Scientist: How does an antibody grip a surface where acidic and basic side chains crowd together on strands and loops, with a few nonpolar ones among them? That is the problem posed by this site on the MSMEG_0570 family nitrogen starvation response protein from Rhodospirillales.

The target sequence is: MPEMWFDISWPDGREERCYSPSLIVRERLTEDTAYALPAFMARAEEALREASARVQAKYGFPCSRALGQIERLQASAKSFDHQPGALVRVRQFLDKG

The starting antibody Fv is: VH: EVQLVESGGGLIQPGGSLRLSCAASGFTFEKYRMSWVRQAPGKGLEWVSVIFFSDRTRYADSVKGRFTISRDNSKNTLYLQMSSLRAEDTAVYYCARSNVTYIAYWGQGTMVTVSS VL: DIQMTQSPFTLSASVGDRVTITCRASQSINSLLNWYQQKPGKAPKLLIYAASYLESGVPSRFSGSESGTDFTLTISSLQPEDFATYYCQQDDNSRWTFGQGTKVEIK

The two are predicted to dock like this:
């Protein structure tokens, strides 16, 4: 299955390279697009859970890297729960990590 | 506290080269994109360049091919290597760090004068 | 690509006046337009972010609004410390475009 990476900026400007085992992320997020923090999290988690489901359908078990990525995103997002207008920007999609 | 301190400005002749430095402290430097902005005397602000945490770069058309932005994460230092300098490059050069929305931190600026 | 046309270039006003400064984008942009104040010899200072959000510590006489591609900074009652140059700034994936600036001068 083709994998991908996507770079994001958290509300304070900290950057992170995120992993997906599936190209589904290209269908759920848009490059160079700012999202409200809750909207970004909903889209990213949905995409990564679908990516894990595609791995499970092919190999018989969930993708631990995709689920680990969800957990890292959730942990980082907690730092911004109380910030009005908090935005996450999707910077770019990448074929290599 | 976040601090950005520029240095390396000075007087240089047209066609010359100069390297600006920006010493950063108070944050995890390698995780943030860093930018240069300049302002000619009595003129407005002009974006110059950005370097992302991945070392991907973008340049204003006016400096592309002549300026190179780089960083040394072990020294928490941002650089701007300027070459083929022209009179219109005369400006105060600011180092900047932005959050997702706006430019959150500016240095004090360093003056570059390109004159015969 | 995206051009920011700021007007006026210079504005003469008295203390207590209502001041309005406009930036127009050459095409539709999201609300990532910021306003900065700059005094001589100083780095710019953020006033308004994302078109209409007031930065912490900035007086409430400053406000921002947007209508289509027009963005407006308003100072409801000009104070002596507000004589400065104002810039709008748009962010296109870390390529920044500034307006030309508006110098607010004492009449």
């Amino acid at each position: 299955m083709p994998e991908m990476w996507f770079d994001i900026s958290w509300p304070d400007g900290r950057e992170e390279r995120c992993y997906s085992p599936s190209l589904i992320v290209r269908e759920r997020l848009t490059e160079d697009t700012a999202y409200a923090l809750p909207a970004f999290m909903a889209r990213a988690e949905e995409a990564l859970r679908e990516a894990s489901a595609r791995v499970q359908a092919k190999y018989g078990f969930p993708c631990s890297r995709a689920l680990g990525q969800i957990e890292r995103l959730q942990a980082s997002a907690k730092s911004f729960d109380h910030q009005p207008g908090a935005l996450v920007r999707v910077r770019q999609f990448l074929d290599k990590g | 506290e976040v601090q950005l301190v520029e240095s390396g400005g000075g007087l240089i002749q047209p066609g010359g080269s100069l390297r600006l430095s920006c010493a950063a402290s108070g944050f995890t430097f390698e995780k943030y994109r860093m930018s240069w902005v300049r302002q000619a005397p009595g003129k407005g602000l002009e974006w110059v360049s950005v370097i992302f945490f991945s070392d991907r770069t973008r340049y204003a058309d006016s400096v592309k091919g002549r300026f190179t932005i780089s960083r040394d994460n072990s020294k928490n230092t941002l650089y701007l290597q300027m070459s083929s300098l022209r009179a219109e490059d005369t400006a105060v050069y600011y180092c900047a760090r932005s959050n997702v929305t706006y430019i959150a931190y500016w240095g004090q600026g360093t003056m570059v004068t390109v004159s015969s | 690509d995206i051009q920011m046309t700021q007007s006026p270039f210079t504005l003469s006003a008295s203390v207590g006046d209502r001041v309005t400064i406009t930036c127009r984008a050459s095409q539709s942009i999201n609300s990532l337009l910021n306003w900065y104040q700059q005094k001589p010899g100083k780095a710019p200072k953020l006033l308004i972010y994302a078109a209409s959000y007031l930065e912490s510590g900035v007086p409430s006489r400053f406000s921002g609004s947007e209508s289509g591609t027009d963005f407006t900074l308003t100072i409801s009652s000009l104070q002596p410390e507000d004589f400065a140059t104002y810039y709008c700034q748009q962010d296109d994936n870390s390529r920044w475009t500034f307006g030309q600036g508006t110098k607010v001068e004492i009449k």

Colleague: Every structure and outcome here is a model's prediction, plausible but unconfirmed by measurement. Numbering is sequential along each chain. Binder residues carry VH or VL, and the others belong to the target.

Scientist: The first trial changes VH asparagine 99 to alanine and VL asparagine 93 to threonine. What happens?

Colleague: The pair ranks better and becomes the baseline. In CDR-H3, VH Ala99 rests against target Asp12 as the asparagine did. In CDR-L3, VL Thr93 gives up packing on Asp32 and a hydrogen bond to Arg91. Meanwhile, VH Tyr32 gains packing and a hydrogen bond with Asp12, and VH Val100 reaches Val88. The smaller alanine may let its neighbors settle closer, but neither substitution can be credited alone.

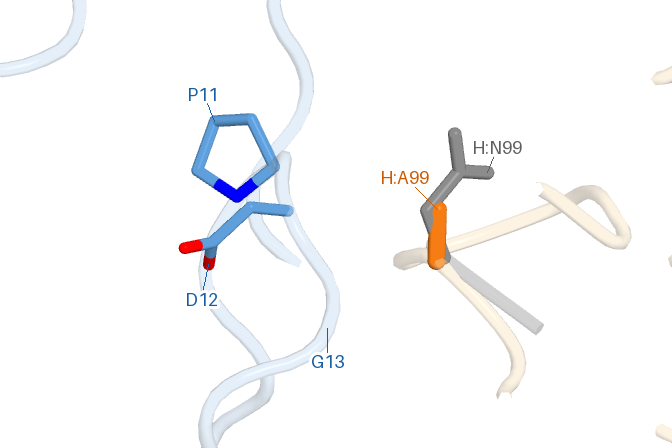
VH asparagine 99 to alanine, with the old side chain gray, the new one orange, and target Pro11, Asp12 and Gly13 blue. Here and below, any dashes link polar atoms that lie close in one sampled model; the description keeps to bonds found in a majority of the models.

Scientist: What about VH phenylalanine 52 to isoleucine with VH arginine 56 to lysine, both in CDR-H2?

Colleague: Together they are predicted to destabilize the complex. VH Phe52 lies against target Arg91, whereas the isoleucine meets Glu15 instead. VH Lys56 only grazes Gln92, which the arginine packs against. An aromatic face suits an arginine's flat, charged end, though either loss could matter.

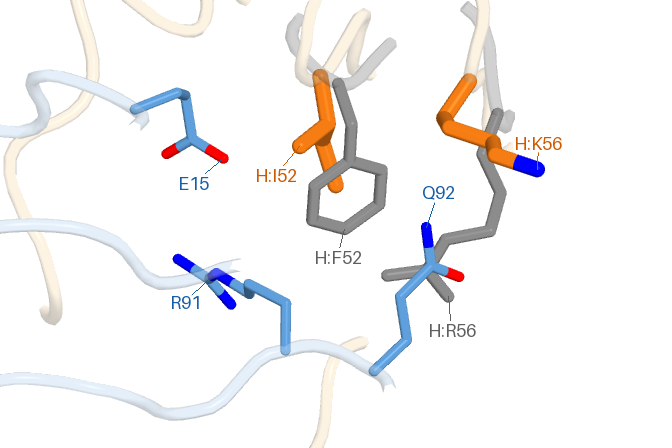
VH phenylalanine 52 to isoleucine and VH arginine 56 to lysine, with target Glu15, Arg91 and Gln92.

Scientist: And VH serine 98 to arginine, in CDR-H3?

Colleague: It ranks worse. Either residue only brushes target Asp12 and Gly13. VH Arg33 gains a salt bridge to Glu15, but VH Phe53 loses its packing on Glu16 and Arg17, as does VH Arg56 on Gln92. The added bulk may shift how CDR-H2 sits.

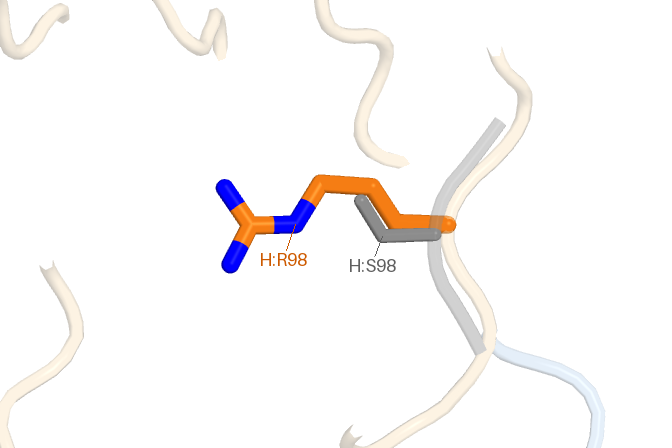
VH serine 98 to arginine, with no target residue near enough to draw.

Scientist: Suppose we change VH valine 100 to threonine and VL leucine 32 to isoleucine?

Colleague: That is computed to be unfavorable. VH Val100, in CDR-H3, nestles among target Ser9, Pro11, Leu87, Val88 and Arg89. Threonine keeps the backbone hydrogen bond with Pro11 and picks up Trp10, but loses Val88, Arg89 and a backbone hydrogen bond to Arg91. Its hydroxyl may suit this partly nonpolar patch less well. However, the CDR-L1 isoleucine also loosens contact with Ala34, so the cause is uncertain.

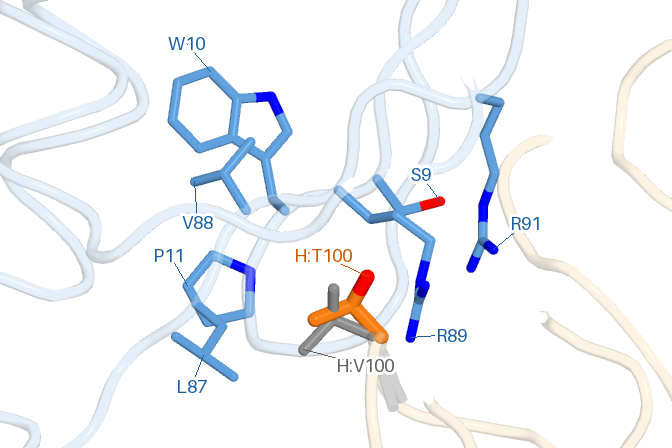
VH valine 100 to threonine, with target Ser9, Trp10, Pro11, Leu87, Val88, Arg89 and Arg91.

Scientist: How do VH serine 98 to asparagine and VH threonine 101 to glycine fare?

Colleague: This CDR-H3 pair is inferior by the score. The asparagine stays marginal to target Asp12 and Gly13, and glycine drops the threonine's light contact with Leu87 and Arg89. VH Val100 loses its Val88 packing and Arg91 hydrogen bond, and VL Asp91 loses its salt bridge to Arg89. Glycine's flexibility could be unsettling the loop.

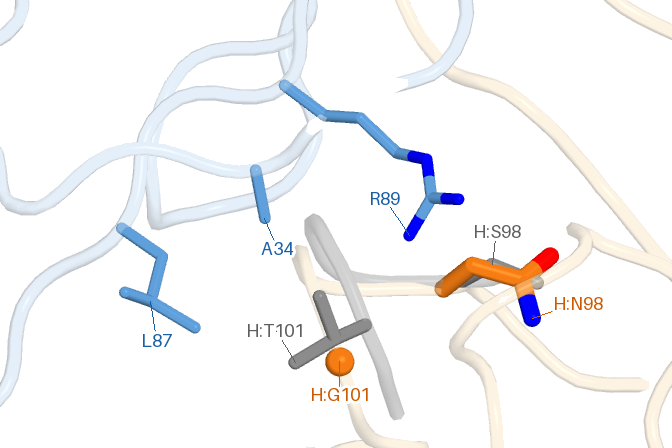
VH serine 98 to asparagine and VH threonine 101 to glycine, with target Ala34, Leu87 and Arg89.

Scientist: What does VH phenylalanine 53 to lysine do?

Colleague: It is predicted to destabilize the complex greatly. This CDR-H2 ring spans target Asp7, Glu15, Glu16 and Arg17, while its backbone hydrogen-bonds to Glu15. Lysine retains only the Glu15 packing, and a new contact between VH Lys31 and Arg14 does not compensate. Despite the acidic neighbors, broad coverage seems to matter more than positive charge.

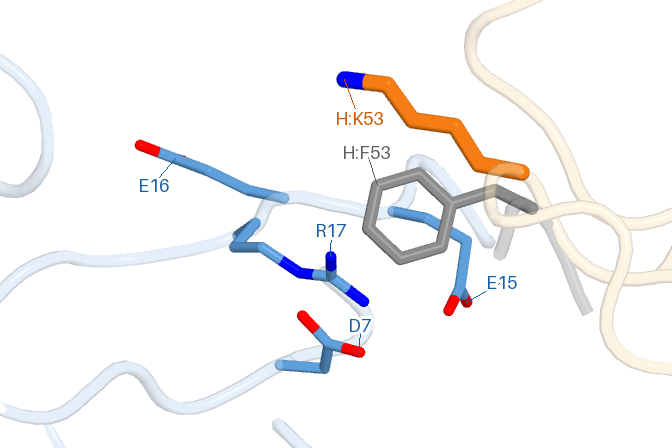
VH phenylalanine 53 to lysine, with target Asp7, Glu15, Glu16 and Arg17.

Scientist: What of VL tyrosine 49 to histidine with VL tyrosine 53 to phenylalanine?

Colleague: The combination is predicted to be harmful. Framework residue VL Tyr49 hydrogen-bonds to the backbone of target Pro84, and the shorter histidine does not. In CDR-L2, either ring at VL 53 covers Pro84 and Gly85. The missing bond is the likelier cause, although it is not isolated.

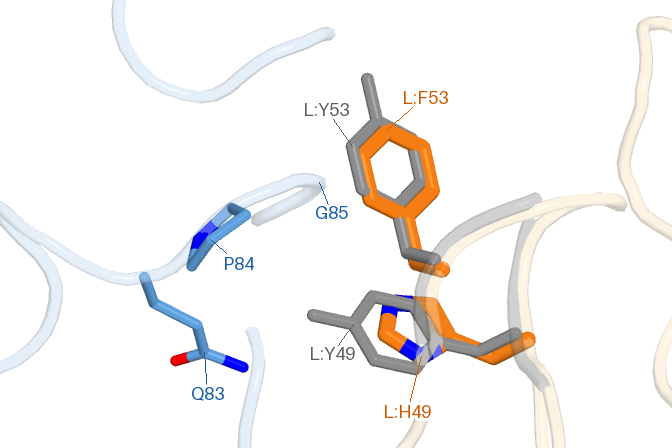
VL tyrosine 49 to histidine and VL tyrosine 53 to phenylalanine, with target Gln83, Pro84 and Gly85.

Scientist: And VH phenylalanine 52 to lysine?

Colleague: That ranks worse. Packing on target Arg91 disappears, and lysine merely skims Glu15. VH Arg33 again gains a salt bridge to Glu15, apparently too little to replace the ring.

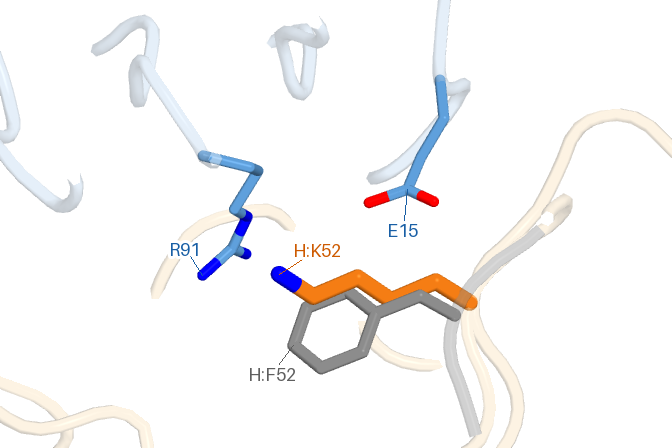
VH phenylalanine 52 to lysine, with target Glu15 and Arg91.

Scientist: How about VH serine 54 to alanine, in CDR-H2?

Colleague: It is predicted to be harmless but no help, so the baseline stays. Serine lies at the fringe of target Asp7, Arg17 and Gln92, and alanine of Arg17 alone. Such faint contacts seem to contribute little.

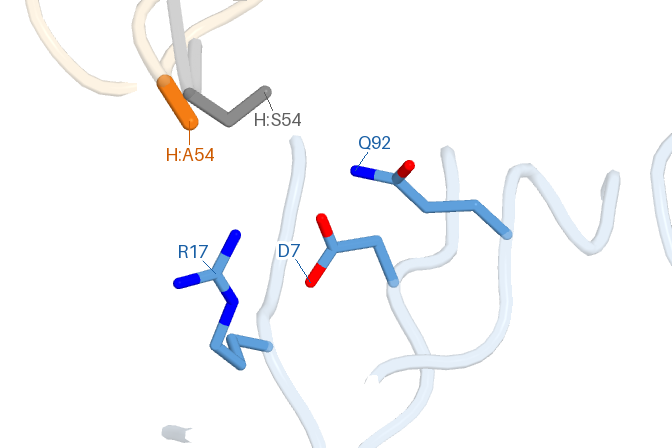
VH serine 54 to alanine, with target Asp7, Arg17 and Gln92.

Scientist: What comes of VH phenylalanine 52 to leucine?

Colleague: It is computed to be unfavorable. Leucine loses target Arg91 and scarcely reaches Glu15. Taken with isoleucine and lysine, this suggests the position needs a flat aromatic face, and that hydrophobicity alone is insufficient.

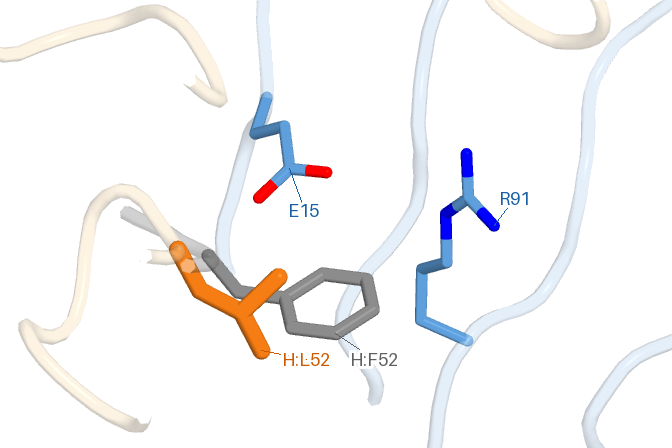
VH phenylalanine 52 to leucine, with target Glu15 and Arg91.

Scientist: And VH valine 100 to leucine with VL aspartate 92 to glycine?

Colleague: That design ranks far worse. Leucine still meets target Pro11, Leu87, Val88 and Arg89, but loses Ser9 and the backbone hydrogen bonds with Pro11 and Arg91. In CDR-L3, glycine preserves the aspartate's backbone bond to Arg89. The longer leucine may push its own backbone away, though removing a negative charge near the target's arginines could also cost.

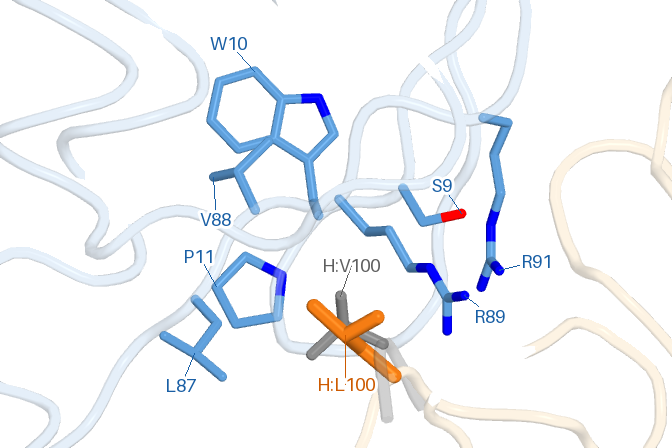
VH valine 100 to leucine, with target Ser9, Trp10, Pro11, Leu87, Val88, Arg89 and Arg91.

Scientist: What follows from VH arginine 56 to histidine and VL tyrosine 53 to tryptophan?

Colleague: The result is inferior by the score. Histidine trades packing on target Gln92 for glancing contact with it and Arg91, while tryptophan covers Pro84 and Gly85 as tyrosine does. Elsewhere, some packing is gained on Glu15 and Gly85, but hydrogen bonds from VH Arg97 to Asp12 and VH Val100 to Arg91 vanish. VH Arg33 also stops packing on Arg91 and nears the similarly charged Arg89. These scattered changes cannot be assigned to either substitution.

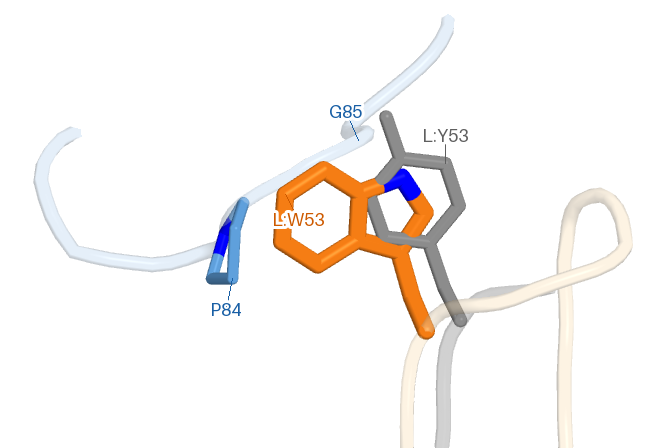
VL tyrosine 53 to tryptophan, with target Pro84 and Gly85.

Scientist: How does VH arginine 33 to glycine fare, in CDR-H1?

Colleague: It is predicted to stabilize the complex and becomes the baseline. The arginine packs against target Arg91, putting positive charges side by side. Glycine removes that pairing and hydrogen-bonds to Glu15 through its backbone. VH Phe52 now also packs on Glu15, VH Ser54 hydrogen-bonds to Gln92, and VH Arg56 to the backbone of Arg91. Relief of repulsion and crowding probably lets CDR-H2 close in.

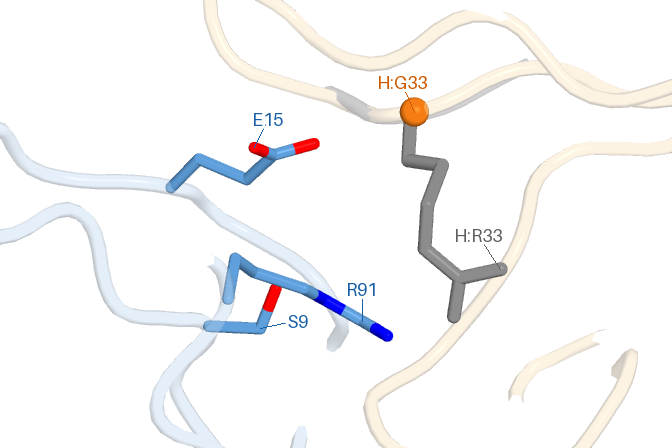
VH arginine 33 to glycine, with target Ser9, Glu15 and Arg91.

Scientist: What about VH arginine 56 to lysine with VH tyrosine 102 to arginine?

Colleague: They are predicted to be harmful together. Lysine loses the bond to target Arg91 and most contact with Gln92, perhaps for want of arginine's reach and branched donor group. In CDR-H3, either residue at VH 102 only skirts Pro11 and Gln83. VH Thr101 gains packing on Leu87, but VH Val100 loses its backbone bonds with Pro11 and Arg91.

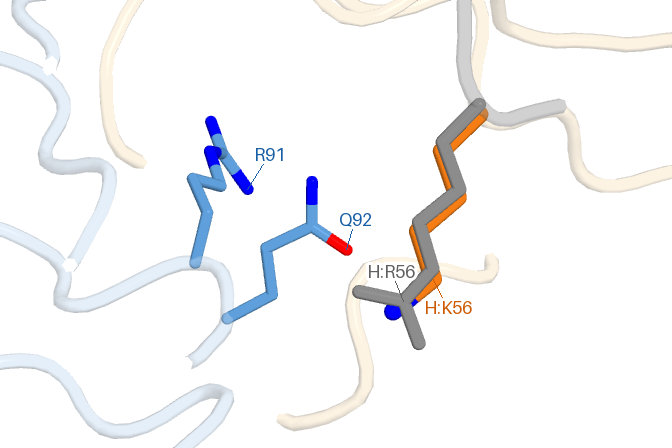
VH arginine 56 to lysine, with target Arg91 and Gln92.

Scientist: And VL alanine 50 to serine, in CDR-L2?

Colleague: It ranks about the same and is not kept. Both residues make only slight contact with target Leu87. VL Leu32 loses its packing on Ala34 at no evident cost.

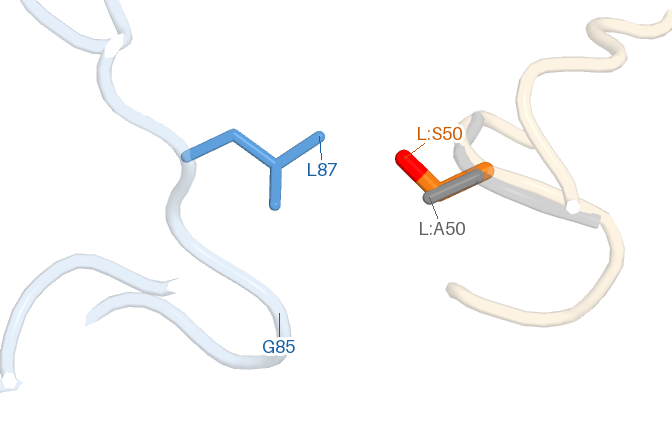
VL alanine 50 to serine, with target Gly85 and Leu87.

Scientist: What happens with VH arginine 58 to lysine and VL arginine 95 to tyrosine?

Colleague: The pair is computed to be roughly neutral, leaving the baseline unchanged. In CDR-H2, lysine preserves the salt bridge to target Asp32, so either positive side chain seems adequate. Neither residue at VL 95, in CDR-L3, contacts the target consistently.

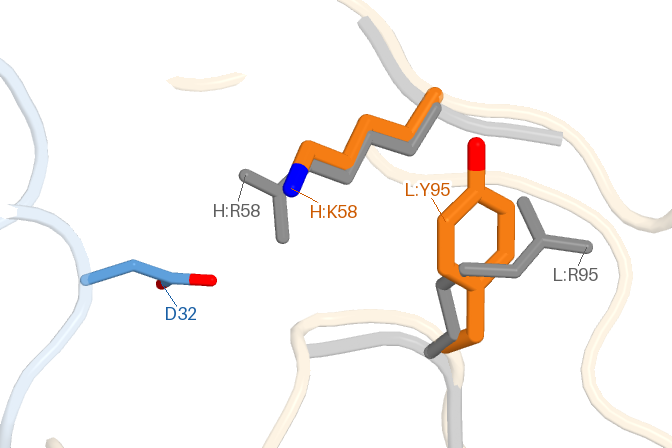
VH arginine 58 to lysine and VL arginine 95 to tyrosine, with target Asp32.

Scientist: Which design is best overall?

Colleague: The one combining VH asparagine 99 to alanine, VL asparagine 93 to threonine and VH arginine 33 to glycine. It ranks far better than the start, and its interface is predicted with confidence.

Its sequence is: VH: EVQLVESGGGLIQPGGSLRLSCAASGFTFEKYGMSWVRQAPGKGLEWVSVIFFSDRTRYADSVKGRFTISRDNSKNTLYLQMSSLRAEDTAVYYCARSAVTYIAYWGQGTMVTVSS VL: DIQMTQSPFTLSASVGDRVTITCRASQSINSLLNWYQQKPGKAPKLLIYAASYLESGVPSRFSGSESGTDFTLTISSLQPEDFATYYCQQDDTSRWTFGQGTKVEIK

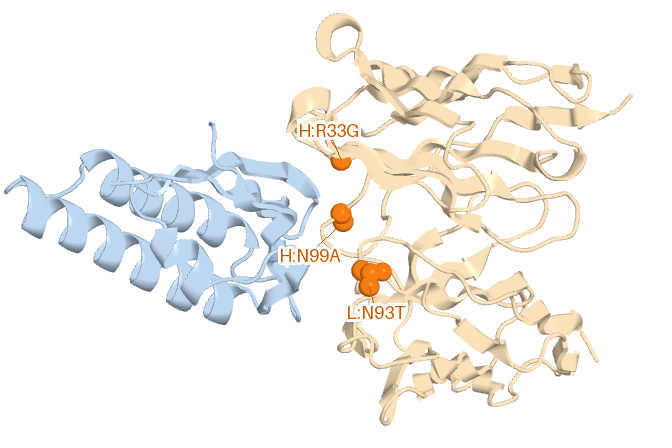
The whole final complex, with the target pale blue, the binder pale orange and side chains that differ from the start as orange spheres.

Scientist: So what does this target want from a binder?

Colleague: The predictions favor aromatic rings at VH 52, against target Arg91, and VH 53, across Asp7 and Glu15 to Arg17. They favor glycine over arginine at VH 33, with its backbone bonding to Glu15. Less certainly, since the evidence comes from paired substitutions, they favor a compact, nonpolar valine at VH 100, arginine at VH 56 and tyrosine at VL 49.

Opposite charges pair up in the model, with VH 58 meeting target Asp32 and VL Asp91 meeting Arg89. The predictions discourage crowding a positive side chain against that of Arg91, swapping the CDR-H2 rings for lysine or aliphatic residues, placing arginine at VH 98, and disturbing the backbone hydrogen bonds of VH Val100.